# A nanobody against FMN-dependent dehydrogenase

The surface this nanobody covers on FMN-dependent dehydrogenase runs from the end of a helix through a short loop and into a strand. It offers nonpolar side chains and exposed backbone, with charged residues around them.

Target sequence: MPSFRVIVSVGRLRPGVAAQSVETAAAEAAAELTVVEATGVDAVAGEARLTVRFLADGAEEALRIAEHTVAGVQRCAEVGRWQLTERVGGRWFRRA

Starting nanobody: EVQLVESGGGLVQTGGSLRLSCTASGSISNFKFMGWYRQVPGTQYELVAGILEGDRLVYEDSVKGRFTISRDNAKNTLYLQMNSLKPEDTGMYYCAGQTYSSRKQSWGQGTQVTVSS

The two are predicted to dock like this:
Amino acid sequence: MPSFRVIVSVGRLRPGVAAQSVETAAAEAAAELTVVEATGVDAVAGEARLTVRFLADGAEEALRIAEHTVAGVQRCAEVGRWQLTERVGGRWFRRA
Amino acid sequence: EVQLVESGGGLVQTGGSLRLSCTASGSISNFKFMGWYRQVPGTQYELVAGILEGDRLVYEDSVKGRFTISRDNAKNTLYLQMNSLKPEDTGMYYCAGQTYSSRKQSWGQGTQVTVSS
């Protein structure tokens, strides 16, 4: 089953939201639709970046899952740019 | 809520084997997904192996050919057979699953696996 990754730039937290709650909210939103393989948070050029890796049967389904996941993050924080990638042969390719 | 309880972790030498068990408080035939996650020290949780709808199996690349996931519906138990263990496999292993009726995954409390050199 293909593996995908949504990568979300995370901005200001909503009042009262703990930083670790954003990763959990993203994982829970994705888990409503599919199997979550992993999550992670890092900083790229000073910007917080949240990653959710998940399974989907194709890019169309993966895009719907990514949008749902981003909506979950938006309930907790401002969201900047986001992208969708697919793992093929050990490498990641942008799909949206 | 369905409860999941892991067992079978322990200390083993490199090249050894362990079998993890995860017993559910209800019927595991109601799960659309069951799987094993691990947290290696200094990392986030990652899916190690899973059983999806239609009994489709998924494995993390690093465990393919060494680990085997299976289940026994009569015993309400999920298994992970871990062979050819490496120090890199050291971590806390969690059973997780999601039923058709739940919006959230259920998680066990974890079982420690330690692989010595």

The structures here are predicted, and every binding outcome is computed from their interfaces rather than measured. Numbering runs sequentially along each chain, without an antibody scheme.

At the start, the binder's F33, L52 and V58 cover a nonpolar patch made of target M1, V35 and L55. Its framework residues Y37 and L47 hydrogen-bond to the backbone of target V36 and E37, respectively, and its Q98 to the backbone of target A31. Salt bridges join binder R56 to target D57, binder D61 to target R87, and binder R103 to target E32.

Each design makes one binder mutation in the incumbent, the best design so far. A mutation carries forward only if its design becomes the incumbent.

## The nonpolar patch and the helix end

How would F33→W in CDR1 change the binder's engagement with the target?

Prediction: It strengthens engagement, and this design becomes the incumbent. Both rings rest on V35 in the target's loop, although binder L52 now loses its contact with that valine. Tryptophan's broader face may cover the loop more fully.

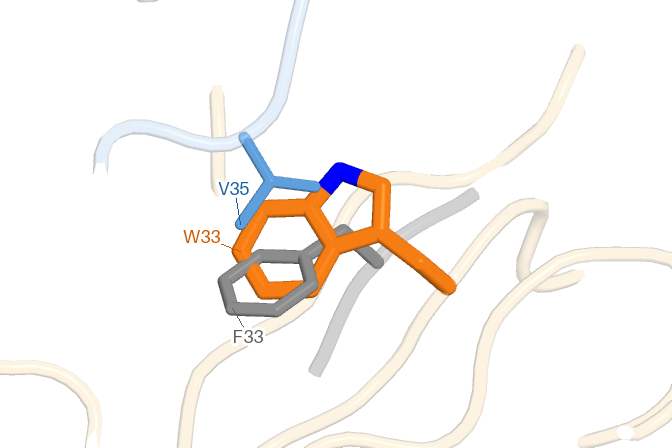
Binder F33→W beside target V35, with the old side chain gray, the new one orange and target residues blue. The close-ups each come from a single predicted structure, whose polar contacts are dashed; some don't hold up in repeat predictions, and the text doesn't count them.

What is your best estimate of whether the framework mutation V58→W strengthens, weakens or preserves binding?

Prediction: Preserves it, by this estimate, so V58 stays. Valine touches L55 on a target strand, and tryptophan reaches target E37 as well. The extra contact brings no evident benefit.

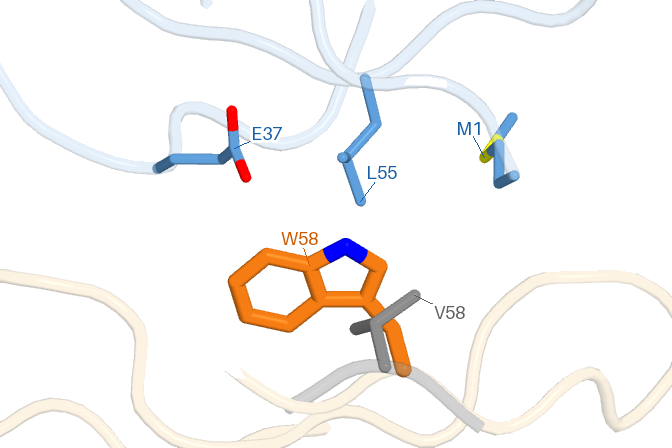
Binder V58→W with target M1, E37 and L55.

True or false: Q98→K in CDR3 would cost the binder some of its binding.

Prediction: False; it gains binding, and K98 joins W33 in the incumbent. Glutamine by now only grazes target A31, whereas lysine lies against E32 in the same helix. Binder R103 also settles against that glutamate, while binder L52 leaves target L55. A positive charge near the acidic side chain plausibly helps, though lysine forms no modelled salt bridge.

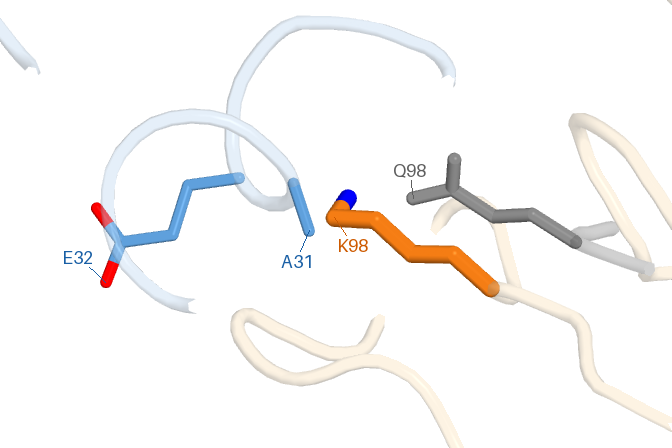
Binder Q98→K with target A31 and E32.

What would W33→T do to the binder's hold on the target?

Prediction: It weakens the hold greatly, and W33 stays. Threonine still touches target V35 but offers far less surface than a ring. Binder K98 and R103 also stop packing against target E32, with K98 bonding instead to the backbone of target A31. The large ring may support both the loop contact and the arrangement of CDR3.

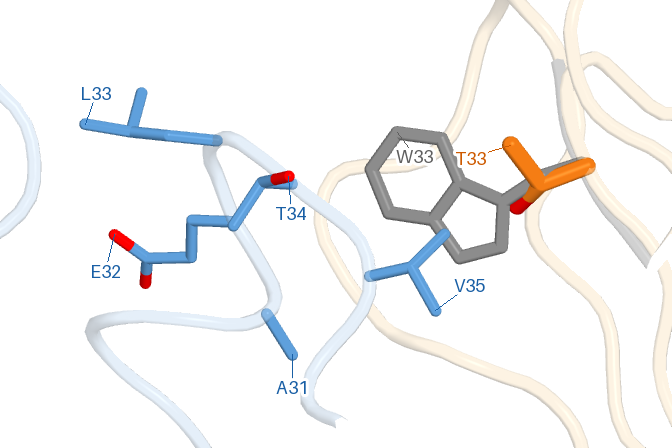
Binder W33→T along target residues A31 to V35.

## The target's N-terminus and central loop

Would you expect R56→E in CDR2 to strengthen, weaken or preserve binding?

Prediction: Binding is preserved, and the incumbent stands. The salt bridge to target D57 disappears, but glutamate keeps the contact with target M1 and adds a hydrogen bond to its backbone. Binder L52 also regains target L55. These gains may offset the lost charge pair.

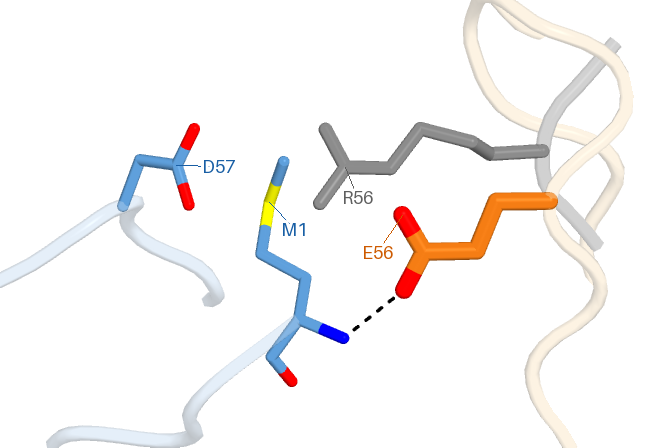
Binder R56→E with target M1 and D57.

True or false: with W33→L, the binder would give up some binding.

Prediction: True, a great deal is lost, so W33 remains. Leucine touches target V35 as tryptophan does, but binder K98 and R103 again lose their packing against target E32. New hydrogen bonds from K98 to the backbone of target A31 and E32 do not compensate. Being nonpolar seems insufficient here without a broad aromatic face.

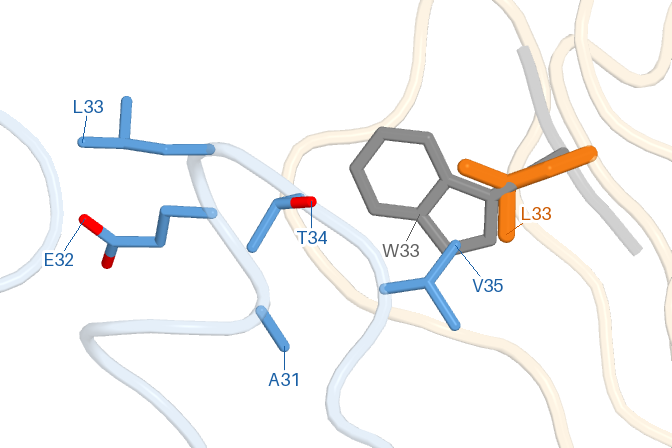
Binder W33→L along target residues A31 to V35.

How would engagement respond to L52→F in CDR2?

Prediction: It weakens, and the mutation is dropped. Leucine contacts target M1 and V35, while phenylalanine contacts target V35 and L55. The rigid ring may be too bulky to sit comfortably in this part of the patch.

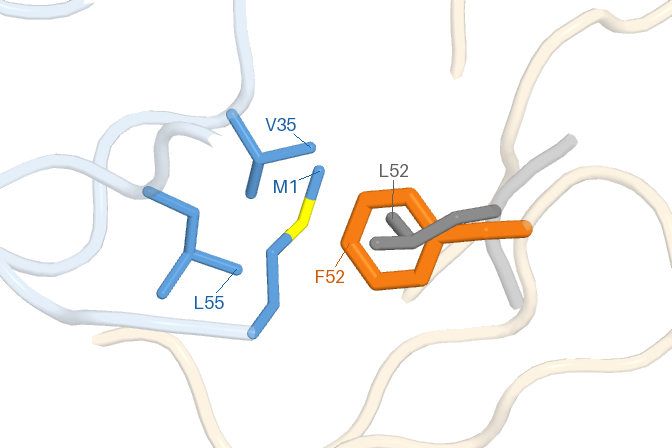
Binder L52→F among target M1, V35 and L55.

## CDR3 at the helix, CDR2 at the patch

By your best estimate, does R103→T in CDR3 strengthen, weaken or preserve binding?

Prediction: It preserves binding, leaving the incumbent in place. Arginine lies against target E32 and forms a salt bridge with it, while threonine hardly reaches it. Binder K98 gains a hydrogen bond to that glutamate's backbone. Either this compensates, or the salt bridge contributes little.

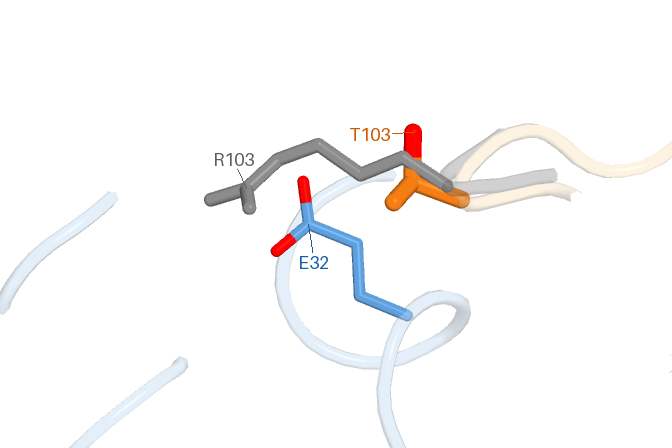
Binder R103→T beside target E32.

True or false: K98→R would loosen the binder's grip.

Prediction: False; binding is retained, though with no gain to displace K98. Arginine trades lysine's packing against target E32 for hydrogen bonds to the backbone of target A31 and E32, and binder R103 loses its packing there too. Either long, positive side chain seems to suit the helix end, where backbone carbonyls tend to be exposed.

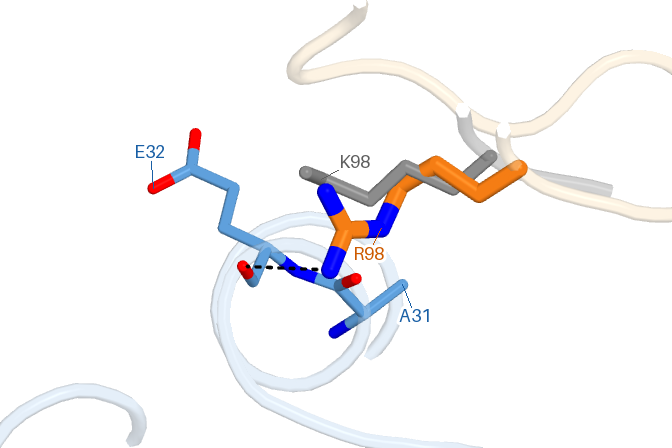
Binder K98→R with target A31 and E32.

How would L52→A alter engagement with the target?

Prediction: It leaves engagement about the same, and the incumbent holds. Alanine only brushes target M1 and V35, both of which leucine rests against. Leucine's contacts therefore appear to provide little net benefit.

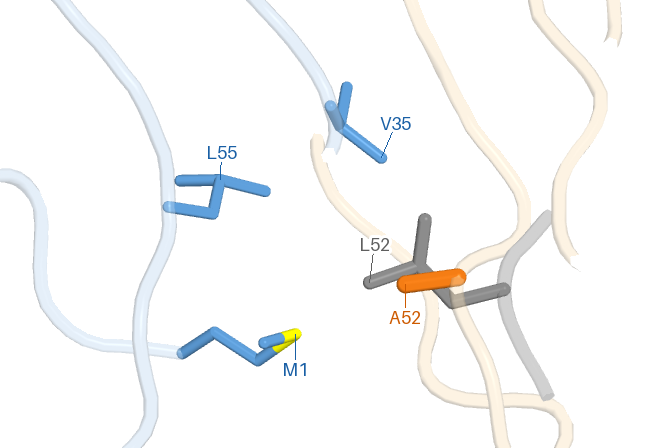
Binder L52→A among target M1, V35 and L55.

Could you estimate whether R103→N strengthens, weakens or preserves binding?

Prediction: Preserves it, by this estimate, and R103 stays. Asparagine gives up the salt bridge and nearly all contact with target E32. Binder K98 gains hydrogen bonds to the backbone of target A31 and E32, which may help keep CDR3 attached to the helix.

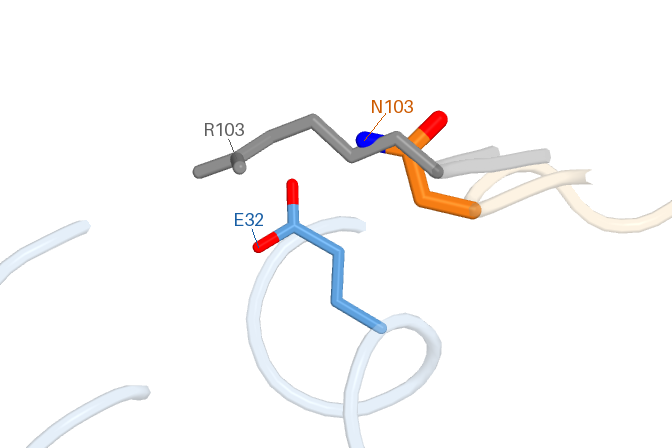
Binder R103→N beside target E32.

True or false: R103→V would come at a cost to binding.

Prediction: False; binding holds steady, with no change of incumbent. Valine keeps contact with target E32 but cannot form a salt bridge, and no new hydrogen bond appears elsewhere. This suggests that the charge pair is dispensable, at least with K98 present.

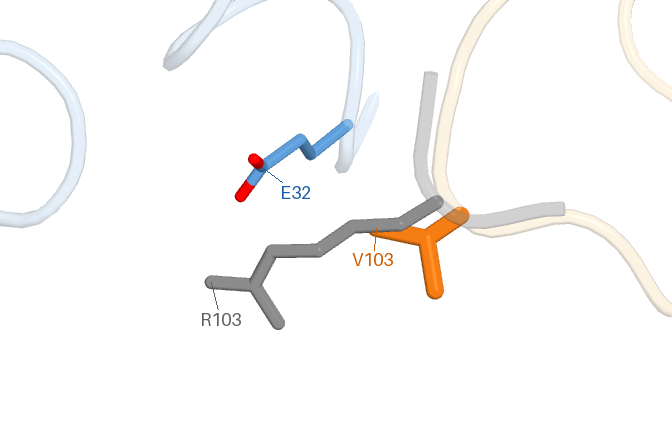
Binder R103→V beside target E32.

What effect would L52→V have on engagement?

Prediction: It strengthens engagement, and V52 joins W33 and K98 in the incumbent. Valine keeps the contact with target M1 and loses the one with target V35, so the contacts alone do not explain the gain. Its branch next to the backbone restricts its motion and may steady this part of CDR2.

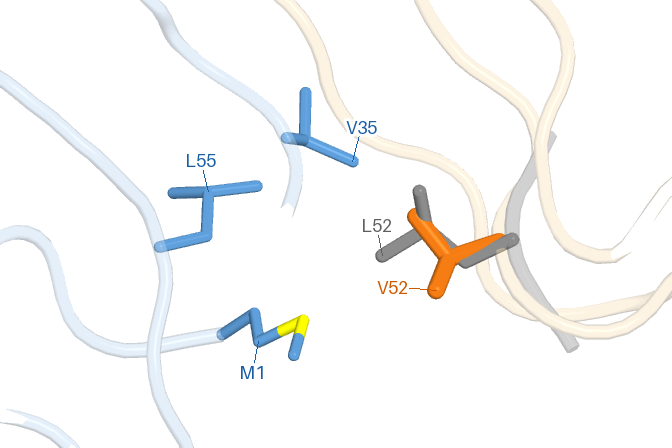
Binder L52→V among target M1, V35 and L55.

Is V52→I likely to strengthen, weaken or preserve binding?

Prediction: It preserves binding, and V52 is kept. Isoleucine touches target V35 in place of target M1. Like valine it branches at the beta carbon, which supports the idea that this shape matters more than which neighbor it touches.

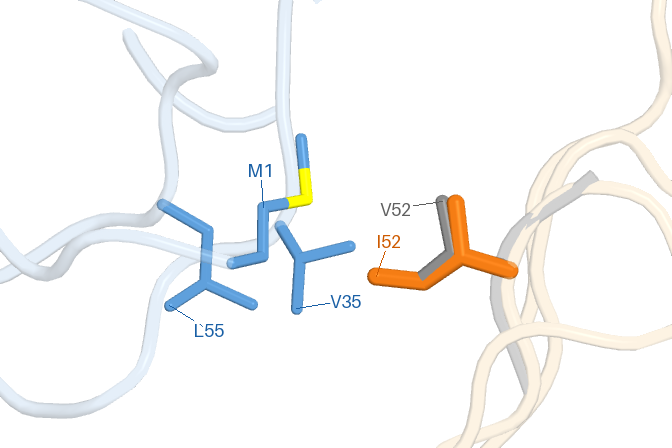
Binder V52→I among target M1, V35 and L55.

## The strand and helix flanking the loop

True or false: V58→L in the framework would sacrifice some binding.

Prediction: True, binding is lost, and V58 remains. Both side chains sit against target L55, so the contacts offer no explanation. Size alone is an unlikely cause, since the larger tryptophan is tolerated in an earlier incumbent.

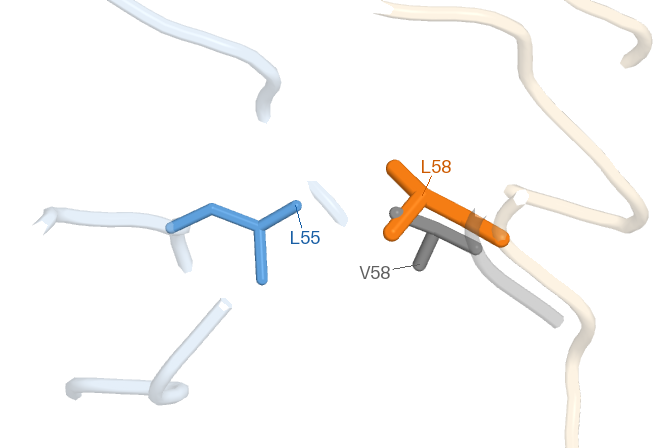
Binder V58→L beside target L55.

How would R103→K affect the binder's engagement?

Prediction: Engagement is essentially unchanged, and the incumbent stands. Lysine lies against target E32 without arginine's salt bridge, and binder W33 loses a contact with target L33. Position 103 again appears permissive.

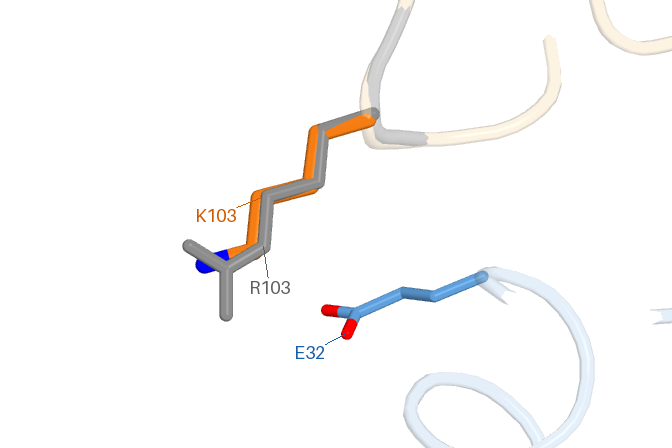
Binder R103→K beside target E32.

What is your estimate for K98→Y: stronger, weaker or preserved binding?

Prediction: Weaker, by this estimate, so K98 stays. Tyrosine touches target A31 as well as E32, binder K32 reaches target L33, and binder W33 gains hydrogen bonds to the backbone of target A31 and T34. However, packing is lost between binder W33 and target L33, binder Y37 and target V36, and binder Q44 and target E23. The ring may shift the binder's seating, and it also removes a positive charge near the glutamate.

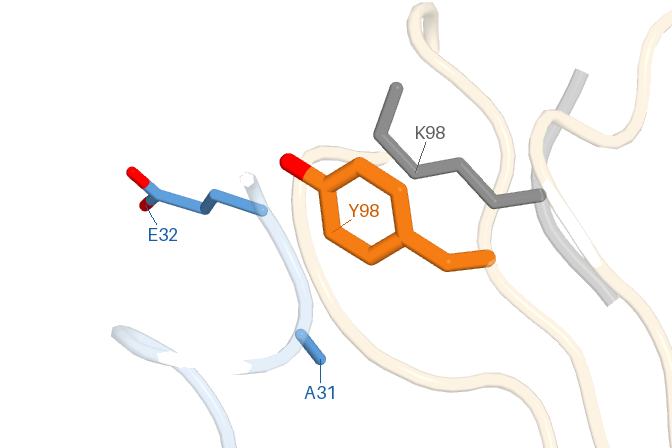
Binder K98→Y with target A31 and E32.

True or false: Q105→L in CDR3 would cost the binder some of its hold.

Prediction: True, binding weakens, and Q105 is kept. Glutamine only skims target A31, while leucine presses against it. Meanwhile binder W33 loses its packing with target L33 and T34, as does binder Y37 with target V36. The new contact may come at the expense of the fit along the loop.

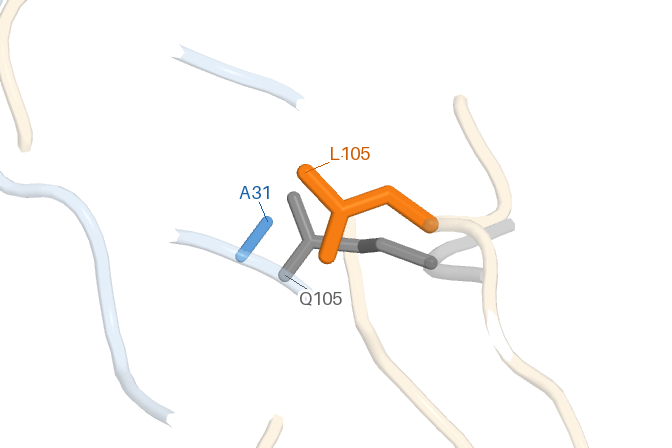
Binder Q105→L beside target A31.

## The whole interface

Which design comes out best?

It is F33→W + L52→V + Q98→K, whose predicted binding is far better than the starting nanobody's and whose interface is modelled with confidence.

Final nanobody: EVQLVESGGGLVQTGGSLRLSCTASGSISNFKWMGWYRQVPGTQYELVAGIVEGDRLVYEDSVKGRFTISRDNAKNTLYLQMNSLKPEDTGMYYCAGKTYSSRKQSWGQGTQVTVSS

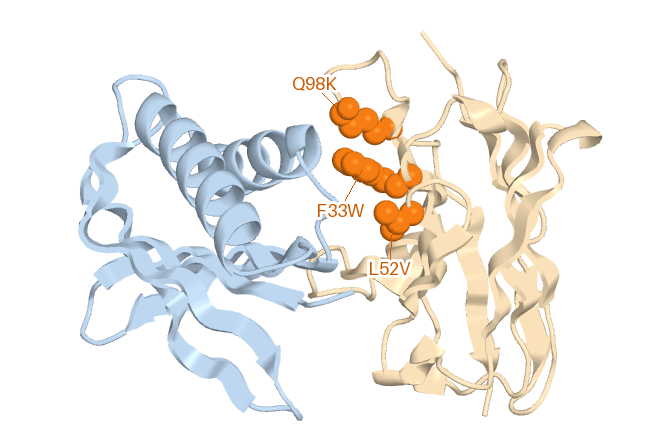
The final complex, with the target pale blue, the binder pale orange and the side chains that differ from the start as orange spheres.

What does this target want from a binder?

Above all, the predictions favor a broad aromatic side chain at binder position 33, where tryptophan covers target L33, T34 and V35. They also favor lysine or arginine at 98, beside target A31 and E32, and valine or isoleucine at 52, on the nonpolar patch. Valine suffices at 58 against target L55.

The final model retains the hydrogen bonds from binder Y37 and L47 to the target backbone and the salt bridge from binder D61 to target R87, though no mutation tests them. The salt bridges of binder R56 and R103 each appear replaceable.

The predictions disfavor threonine or leucine at binder position 33 most strongly, and also phenylalanine at 52, leucine at 58 or 105, and tyrosine at 98. In these models, extra contact at the helix is a poor trade when packing along the target's loop is lost with it.